# Nanobody design against Rpo11

The target is the archaeal DNA-directed RNA polymerase subunit Rpo11.

Target sequence: MSELKVEKKDKNHVEITFVGEDIAFVHAIRDIVSEEEEVEFAAVKQEHIEIGDPILIVKTKKGDPVAIVSKAAGKLSKQAADLAKSL

Starting nanobody, numbered sequentially along the chain: QVQLVETGGGLVQPGGSLRLSCAASGFFVHLLPFGWARQVPGKGLEWVSYINFDGKKYYQDSVKGRFTISRDNAKSTVYLQMNSLKPEDTAVYYCATDWTPDSTPGEFGSWGQGTQVTVSS

Here is the predicted structure of the unmutated complex.
Amino acid sequence: MSELKVEKKDKNHVEITFVGEDIAFVHAIRDIVSEEEEVEFAAVKQEHIEIGDPILIVKTKKGDPVAIVSKAAGKLSKQAADLAKSL
Amino acid sequence: QVQLVETGGGLVQPGGSLRLSCAASGFFVHLLPFGWARQVPGKGLEWVSYINFDGKKYYQDSVKGRFTISRDNAKSTVYLQMNSLKPEDTAVYYCATDWTPDSTPGEFGSWGQGTQVTVSS
């Protein structure tokens, strides 16, 4: 796992840079995050095509966006562990 | 699934200090919240402290000012520095992950096996 740079814009808005991470993983987090009712939107941004570190942007209507990202990561961790057991 | 291993428990005199460590391995551990819970003899499981990947720290009122949680993502390790220990801190301390401040303590996703802390003269 690579370094995370966390920038809280306000209590309902976080931007997380995934230094050295595969953008596919960041998209997977975004997909799960966007399913939560309290999420206004979630997006993945990369400053330069194919070069920049991916940035996850989460805005919530209510609740801490950092906690929501952690919850999504927990779901992915369980999914990955379940897959590993079935191999 | 995240695997957690606690170390650092032991016997200490009242007023003493201990540092607990929790080594984590597994998928996406850098994004997961980590916390400490304790099982006090004859009582239920209670949360102690929690830290998420943004560095924000939470403490139960009874330990605030005495305990400090910290996180080293490079080592995938969470620490609990326990100072000014009291006999009522005697418990089995568990490291846990995949929970939020709103979660019930028993609903954590993964748990360690626990480490005993005994505060006695």
């Amino acid at each position: 796992m690579s370094e995370l740079k966390v920038e809280k814009k306000d209590k309902n808005h976080v931007e997380i840079t995934f230094v050295g991470e595969d953008i596919a993983f960041v998209h997977a987090i975004r997909d799960i995050v966007s399913e939560e009712e309290e999420v206004e939107f979630a997006a993945v941004k990369q400053e330069h095509i194919e070069i920049g570190d991916p940035i996850l942007i989460v805005k919530t209507k209510k609740g801490d966006p950092v906690a929501i990202v952690s919850k999504a990561a927990g779901k992915l961790s369980k999914q990955a562990a379940d897959l590993a057991k079935s191999l | 699934q995240v695997q957690l291993v606690e170390t650092g428990g032991g016997l200490v005199q009242p007023g003493g200090s201990l540092r607990l460590s929790c080594a984590a391995s597994g998928f996406f551990v850098h994004l997961l919240p980590f916390g400490w819970a304790r099982q006090v003899p004859g009582k239920g499981l209670e949360w102690v402290s929690y830290i998420n990947f943004d560095g924000k720290k939470y403490y139960q009122d009874s330990v605030k000012g005495r305990f400090t949680i910290s996180r080293d993502n490079a080592k995938s390790t969470v620490y609990l520095q326990m100072n000014s220990l009291k006999p009522e801190d005697t418990a089995v301390y568990y490291c846990a992950t995949d929970w939020t401040p709103d979660s019930t303590p028993g609903e954590f996703g993964s748990w360690g096996q626990g480490t005993q802390v005994t505060v006695s003269s």

All structures and effects on binding are computed, not measured, and reflect how a structure prediction model rates the interface.

## CDR1 and the edge of CDR2

The first variant carries L31M in CDR1. The binder's L31 lies against target L4, F18, I29 and A73, and its backbone hydrogen-bonds to S70. The substitution is predicted to improve binding, and this variant becomes the reference. M31 keeps target F18 and A73 and reaches F25, giving up the other contacts. A flexible, unbranched side chain may fit among these aromatic rings better than leucine does.

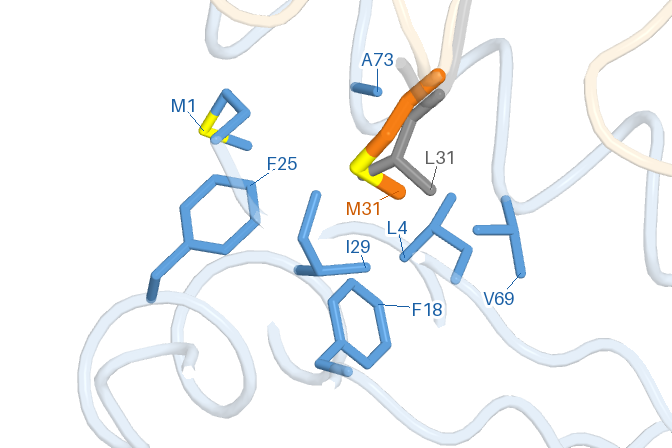
L31M beside target L4, F18, F25 and A73, with the old side chain in gray, the new one in orange and target residues in blue. Dashes in these pictures mark polar contacts in a single prediction; the text counts only contacts that most of the models share.

Y58W enlarges a CDR2 residue that only grazes target D64. Predicted binding is essentially unchanged, so Y58 stays. The tryptophan finds no lasting partner, which probably explains the indifference. Elsewhere, binder K56 gains a salt bridge to target D64, binder D54 meets target K8, and binder M31 recovers the backbone bond to target S70, while binder F28 loses target A80.

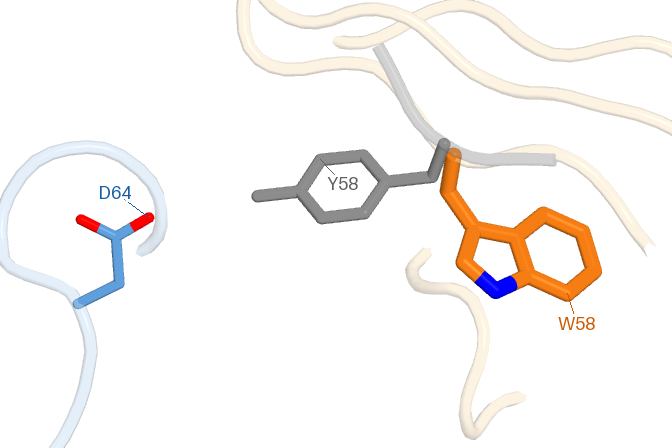
Y58W near target D64.

F28W and H30Y come together in CDR1, where F28 rests on target F25, L76, S77 and A80, and H30 on target M1 and L4. The variant scores above the reference and replaces it. W28 covers the same residues with a larger ring. Y30 touches target S2 and L4 and hydrogen-bonds to E21. Binder M31 also gains target L4, while binder D54 loses target V6. Broader nonpolar cover and the new hydrogen bond are both plausible causes, but their effects cannot be separated.

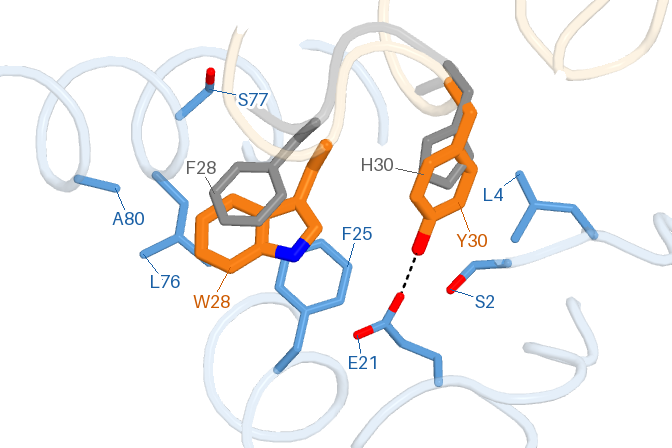
F28W and H30Y with target S2, L4, E21, F25, L76, S77 and A80.

## The target helix from S70 to A84

F27N replaces a CDR1 ring that lies along target S77, A80, A81 and A84, with a backbone hydrogen bond to S77. Predicted binding is sharply reduced. N27 holds no stable contact, not even the backbone bond. Alanines leave a flat, nonpolar stretch of helix, which likely suits a ring and offers little to a small amide.

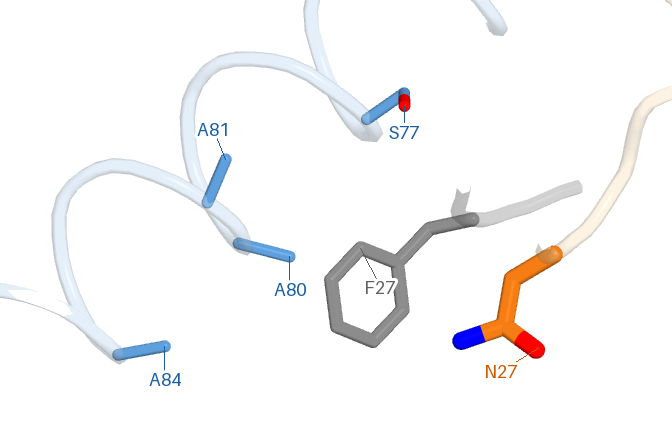
F27N against target S77, A80, A81 and A84.

The next variant combines M31W with E107Y in CDR3. Binder M31 sits among target L4, F18, F25 and A73, while binder E107 only brushes target K78. The pair scores far below the reference, and the model cannot place the nanobody with confidence. Tryptophan may be too bulky for the methionine's space, though E107Y could also be responsible.

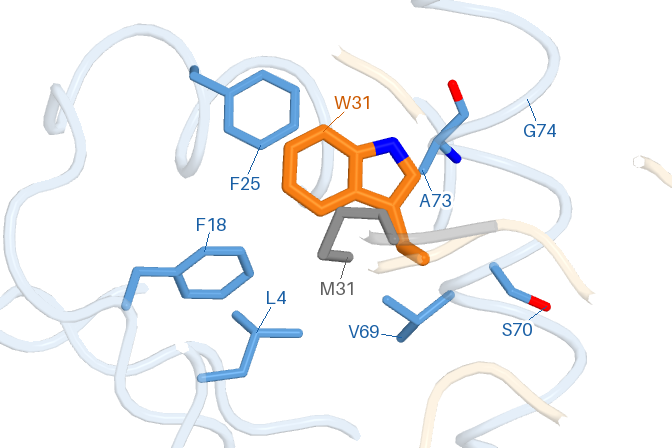
M31W laid onto the reference pose, among target L4, F18, F25 and A73.

F27I and L32N alter the binder's ring on target S77 to A84 and the CDR1 leucine that touches target A73. Together they are predicted to impair binding severely, leaving no reliable pose. Losing a flat ring and making a nonpolar contact polar could each weaken the hold on this helix.

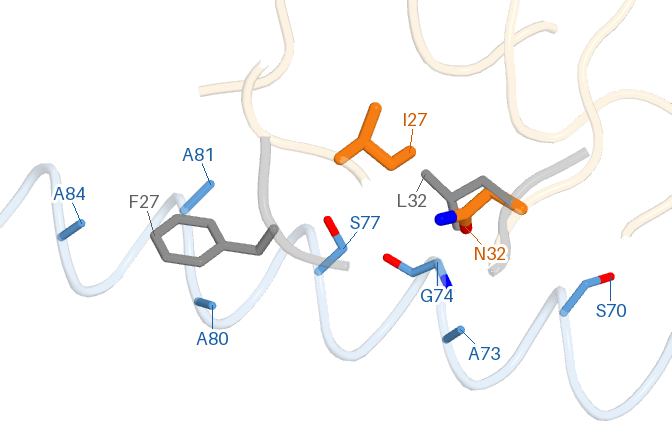
F27I and L32N laid onto the reference pose, along target A73, S77, A80, A81 and A84.

D98M changes a CDR3 residue that has only a glancing contact with target K71. Predicted binding drops steeply, and the placement becomes uncertain. So slight a contact does not explain the loss. The aspartate may help shape the binder's own loop.

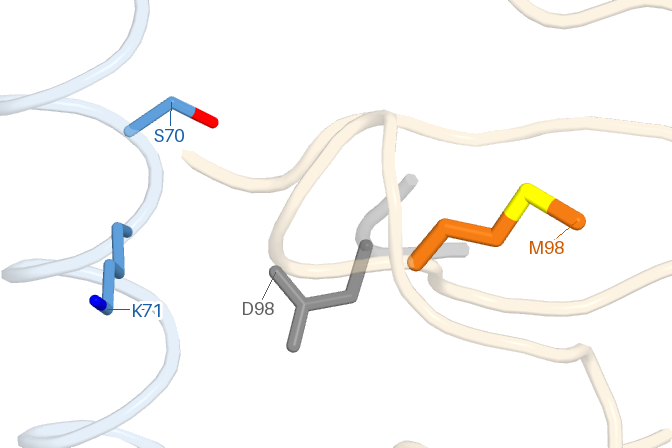
D98M near target S70 and K71.

## CDR2 and the surface around target V66

N52Q lengthens a CDR2 side chain that touches target V66 and hydrogen-bonds to S70. Predicted binding is improved, and the variant becomes the reference. Q52 keeps the same partners, while binder M31 regains its backbone bond to target S70 and binder D54 regains target V6. The extra methylene may preserve the side-chain hydrogen bond while letting both loops settle more comfortably.

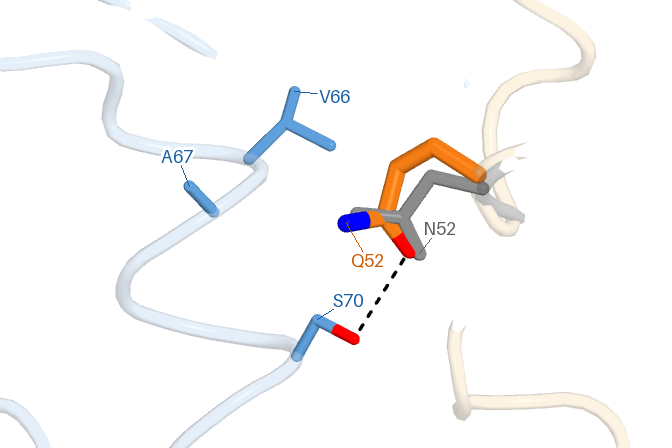
N52Q with target V66, A67 and S70.

D54Y and E107W put aromatic rings in place of acids. In the current reference, binder D54 lies against target V6 and V66, and binder E107 forms a salt bridge with target K71. The variant scores far below the reference and has no dependable pose. Tryptophan cannot make that salt bridge, and tyrosine may crowd the valines, so either substitution could be the cause.

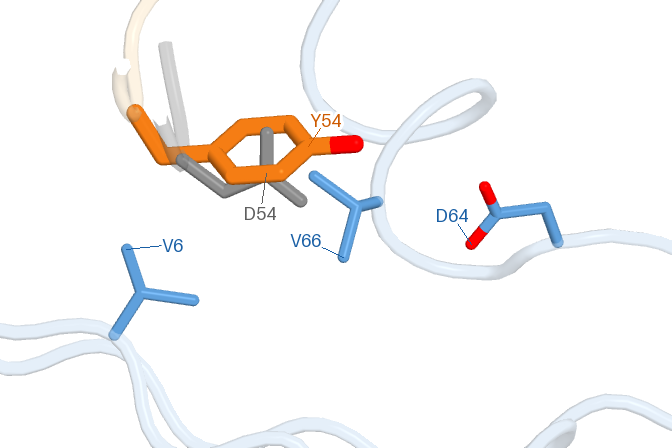
D54Y near target V6, D64 and V66.

F53Y adds a hydroxyl to a CDR2 ring surrounded by target L4, V6, I16, V66, V69 and S70. This is predicted to impair binding heavily, and no convincing complex emerges. The pocket is mostly aliphatic, so a buried hydroxyl would probably lack both room and a partner to replace the water it sheds.

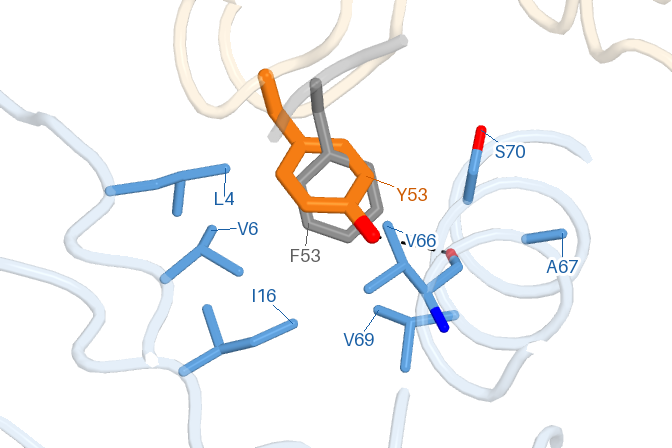
F53Y among target L4, V6, I16, V66, V69 and S70.

F53N changes the same pocket residue, this time alongside D98E, where the binder's aspartate now skims target S70 and G74. Predicted binding is greatly reduced, with no trustworthy pose. Asparagine would leave the nonpolar pocket underfilled, consistent with a preference for phenylalanine, but the share due to D98E is unknown.

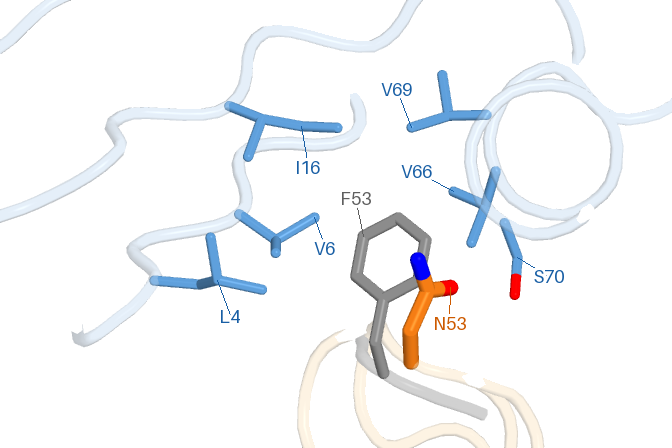
F53N laid onto the reference pose, among target L4, V6, I16, V66, V69 and S70.

## The CDR1 contact patch

F27H and L32G act on the binder's contacts with target S77, A80, A81 and A84, and with A73, respectively. The variant falls far below the reference, and its position on the target is unresolved. Histidine is smaller and more polar than phenylalanine, while glycine removes a side chain and may loosen the loop. Either could disturb the fit along the helix.

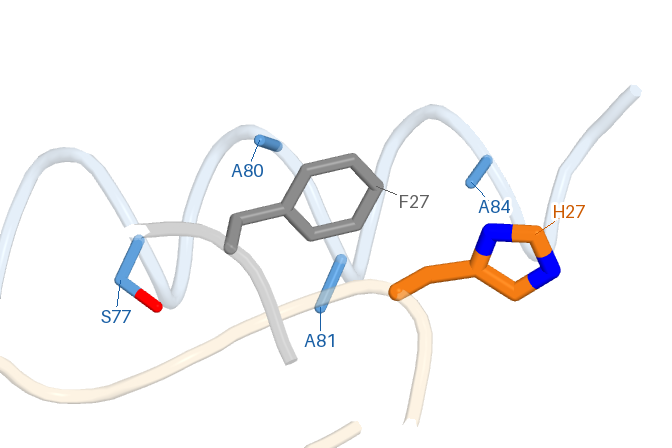
F27H laid onto the reference pose, beside target S77, A80, A81 and A84.

M31I puts a β-branched side chain where the binder's methionine meets target L4, F18, F25 and A73 and bonds through its backbone to S70. Predicted binding is much reduced. I31 keeps target L4, F18 and A73 and adds V69, but loses F25 and the hydrogen bond. Binder F27 also loses target A84. Neither leucine nor isoleucine reaches target F25, which suggests that methionine's reach and flexibility matter beyond its hydrophobicity.

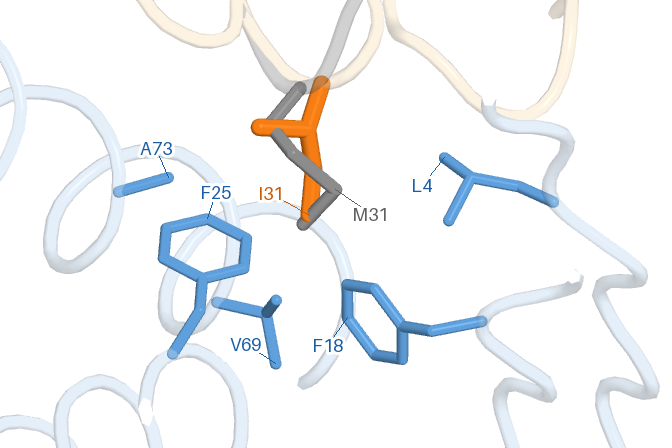
M31I among target L4, F18, F25, V69 and A73.

W28Y is paired with D54L. Binder W28 covers target F25, L76, S77 and A80, and binder D54 adjoins target V6 and V66. The combination is predicted to impair binding greatly and yields no credible pose. Tyrosine brings a smaller ring and a hydroxyl to a largely nonpolar patch, and leucine removes a charge from CDR2. Their effects are not separable.

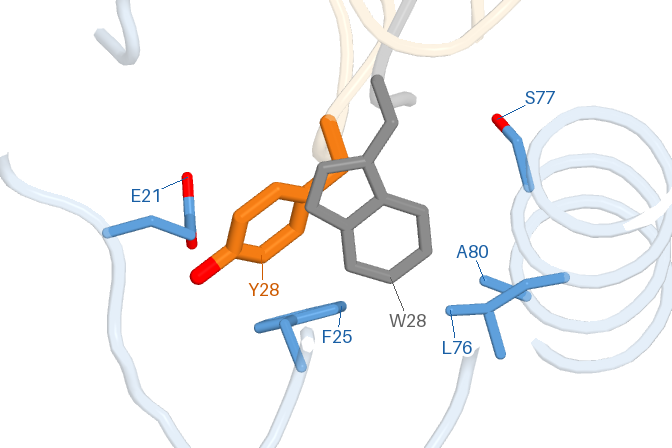
W28Y beside target E21, F25, L76, S77 and A80.

W28F and Y30Q shrink the tryptophan on that same patch and replace the tyrosine that touches target S2 and L4 and hydrogen-bonds to E21. The variant scores below the reference. F28 keeps the tryptophan's partners, but Q30 abandons the tyrosine's and hydrogen-bonds to the backbone of target M1. Binder F28, Q30 and M31 all touch that terminal residue, while binder F53 loses target L4. Contacts with a probably mobile chain end may be a poor exchange for those lost.

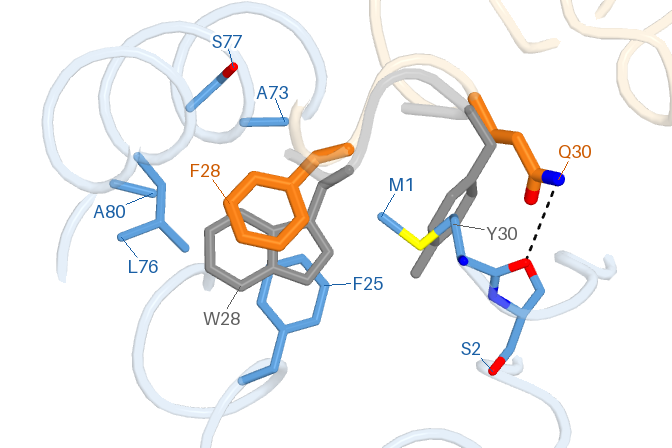
W28F and Y30Q with target M1, S2, F25, L76, S77 and A80.

## The binder's aspartates in CDR2 and CDR3

D54N and D98E are both conservative substitutions, at binder residues that contact target V6 and V66 and lightly touch target S70 and G74, respectively. Predicted binding is greatly reduced, and the model settles on no confident arrangement. The contacts offer no clear reason. Loop shape may depend on the charge at 54 or the side-chain length at 98.

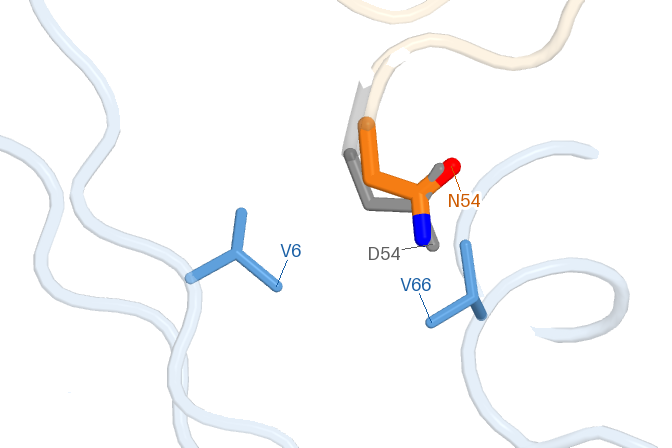
D54N next to target V6 and V66.

D54F changes only the binder aspartate beside target V6 and V66. It scores far below the reference, again without a reliable pose. Nearby valines might seem to invite a hydrophobic residue, but every variant replacing D54 fares badly, and here no other substitution shares the blame. The aspartate may support the turn that presents binder F53.

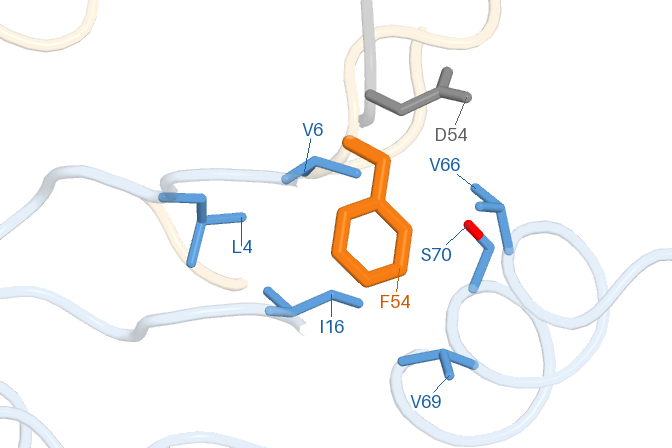
D54F near target L4, V6, I16, V66, V69 and S70.

## What Rpo11 wants from a binder

The best design carries F28W, H30Y, L31M and N52Q. Its predicted binding is far better than that of the starting nanobody, and the modelled interface is moderately confident.

Final sequence: QVQLVETGGGLVQPGGSLRLSCAASGFWVYMLPFGWARQVPGKGLEWVSYIQFDGKKYYQDSVKGRFTISRDNAKSTVYLQMNSLKPEDTAVYYCATDWTPDSTPGEFGSWGQGTQVTVSS

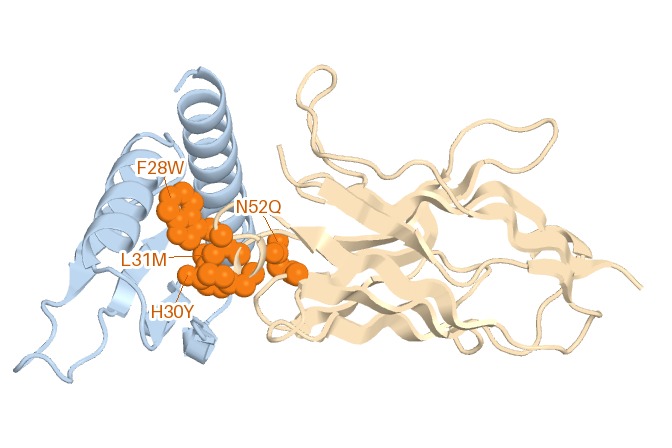
The final complex, with the target in pale blue, the binder in pale orange and side chains that differ from the start as orange spheres.

The predictions favor a largely nonpolar interface carried by CDR1 and CDR2. Binder position 27 prefers phenylalanine along target S77 to A84, position 31 a flexible methionine reaching target F18 and F25, and position 53 an unmodified phenyl ring in the pocket around target V6, I16 and V69. Binder W28 on target F25 and L76 and binder Y30 bonding to target E21 are favored as a pair. At position 52, glutamine is preferred to asparagine for the hydrogen bond to target S70.

The predictions argue against polar groups at 27 or 53, branching at 31, and hydrophobic replacements for binder D54 or D98, however modest their contacts look. Binder L32 on target A73 and binder E107 pairing with target K71 are sensible to keep, although neither is tested alone. Enlarging the peripheral binder Y58 to tryptophan brings no predicted benefit.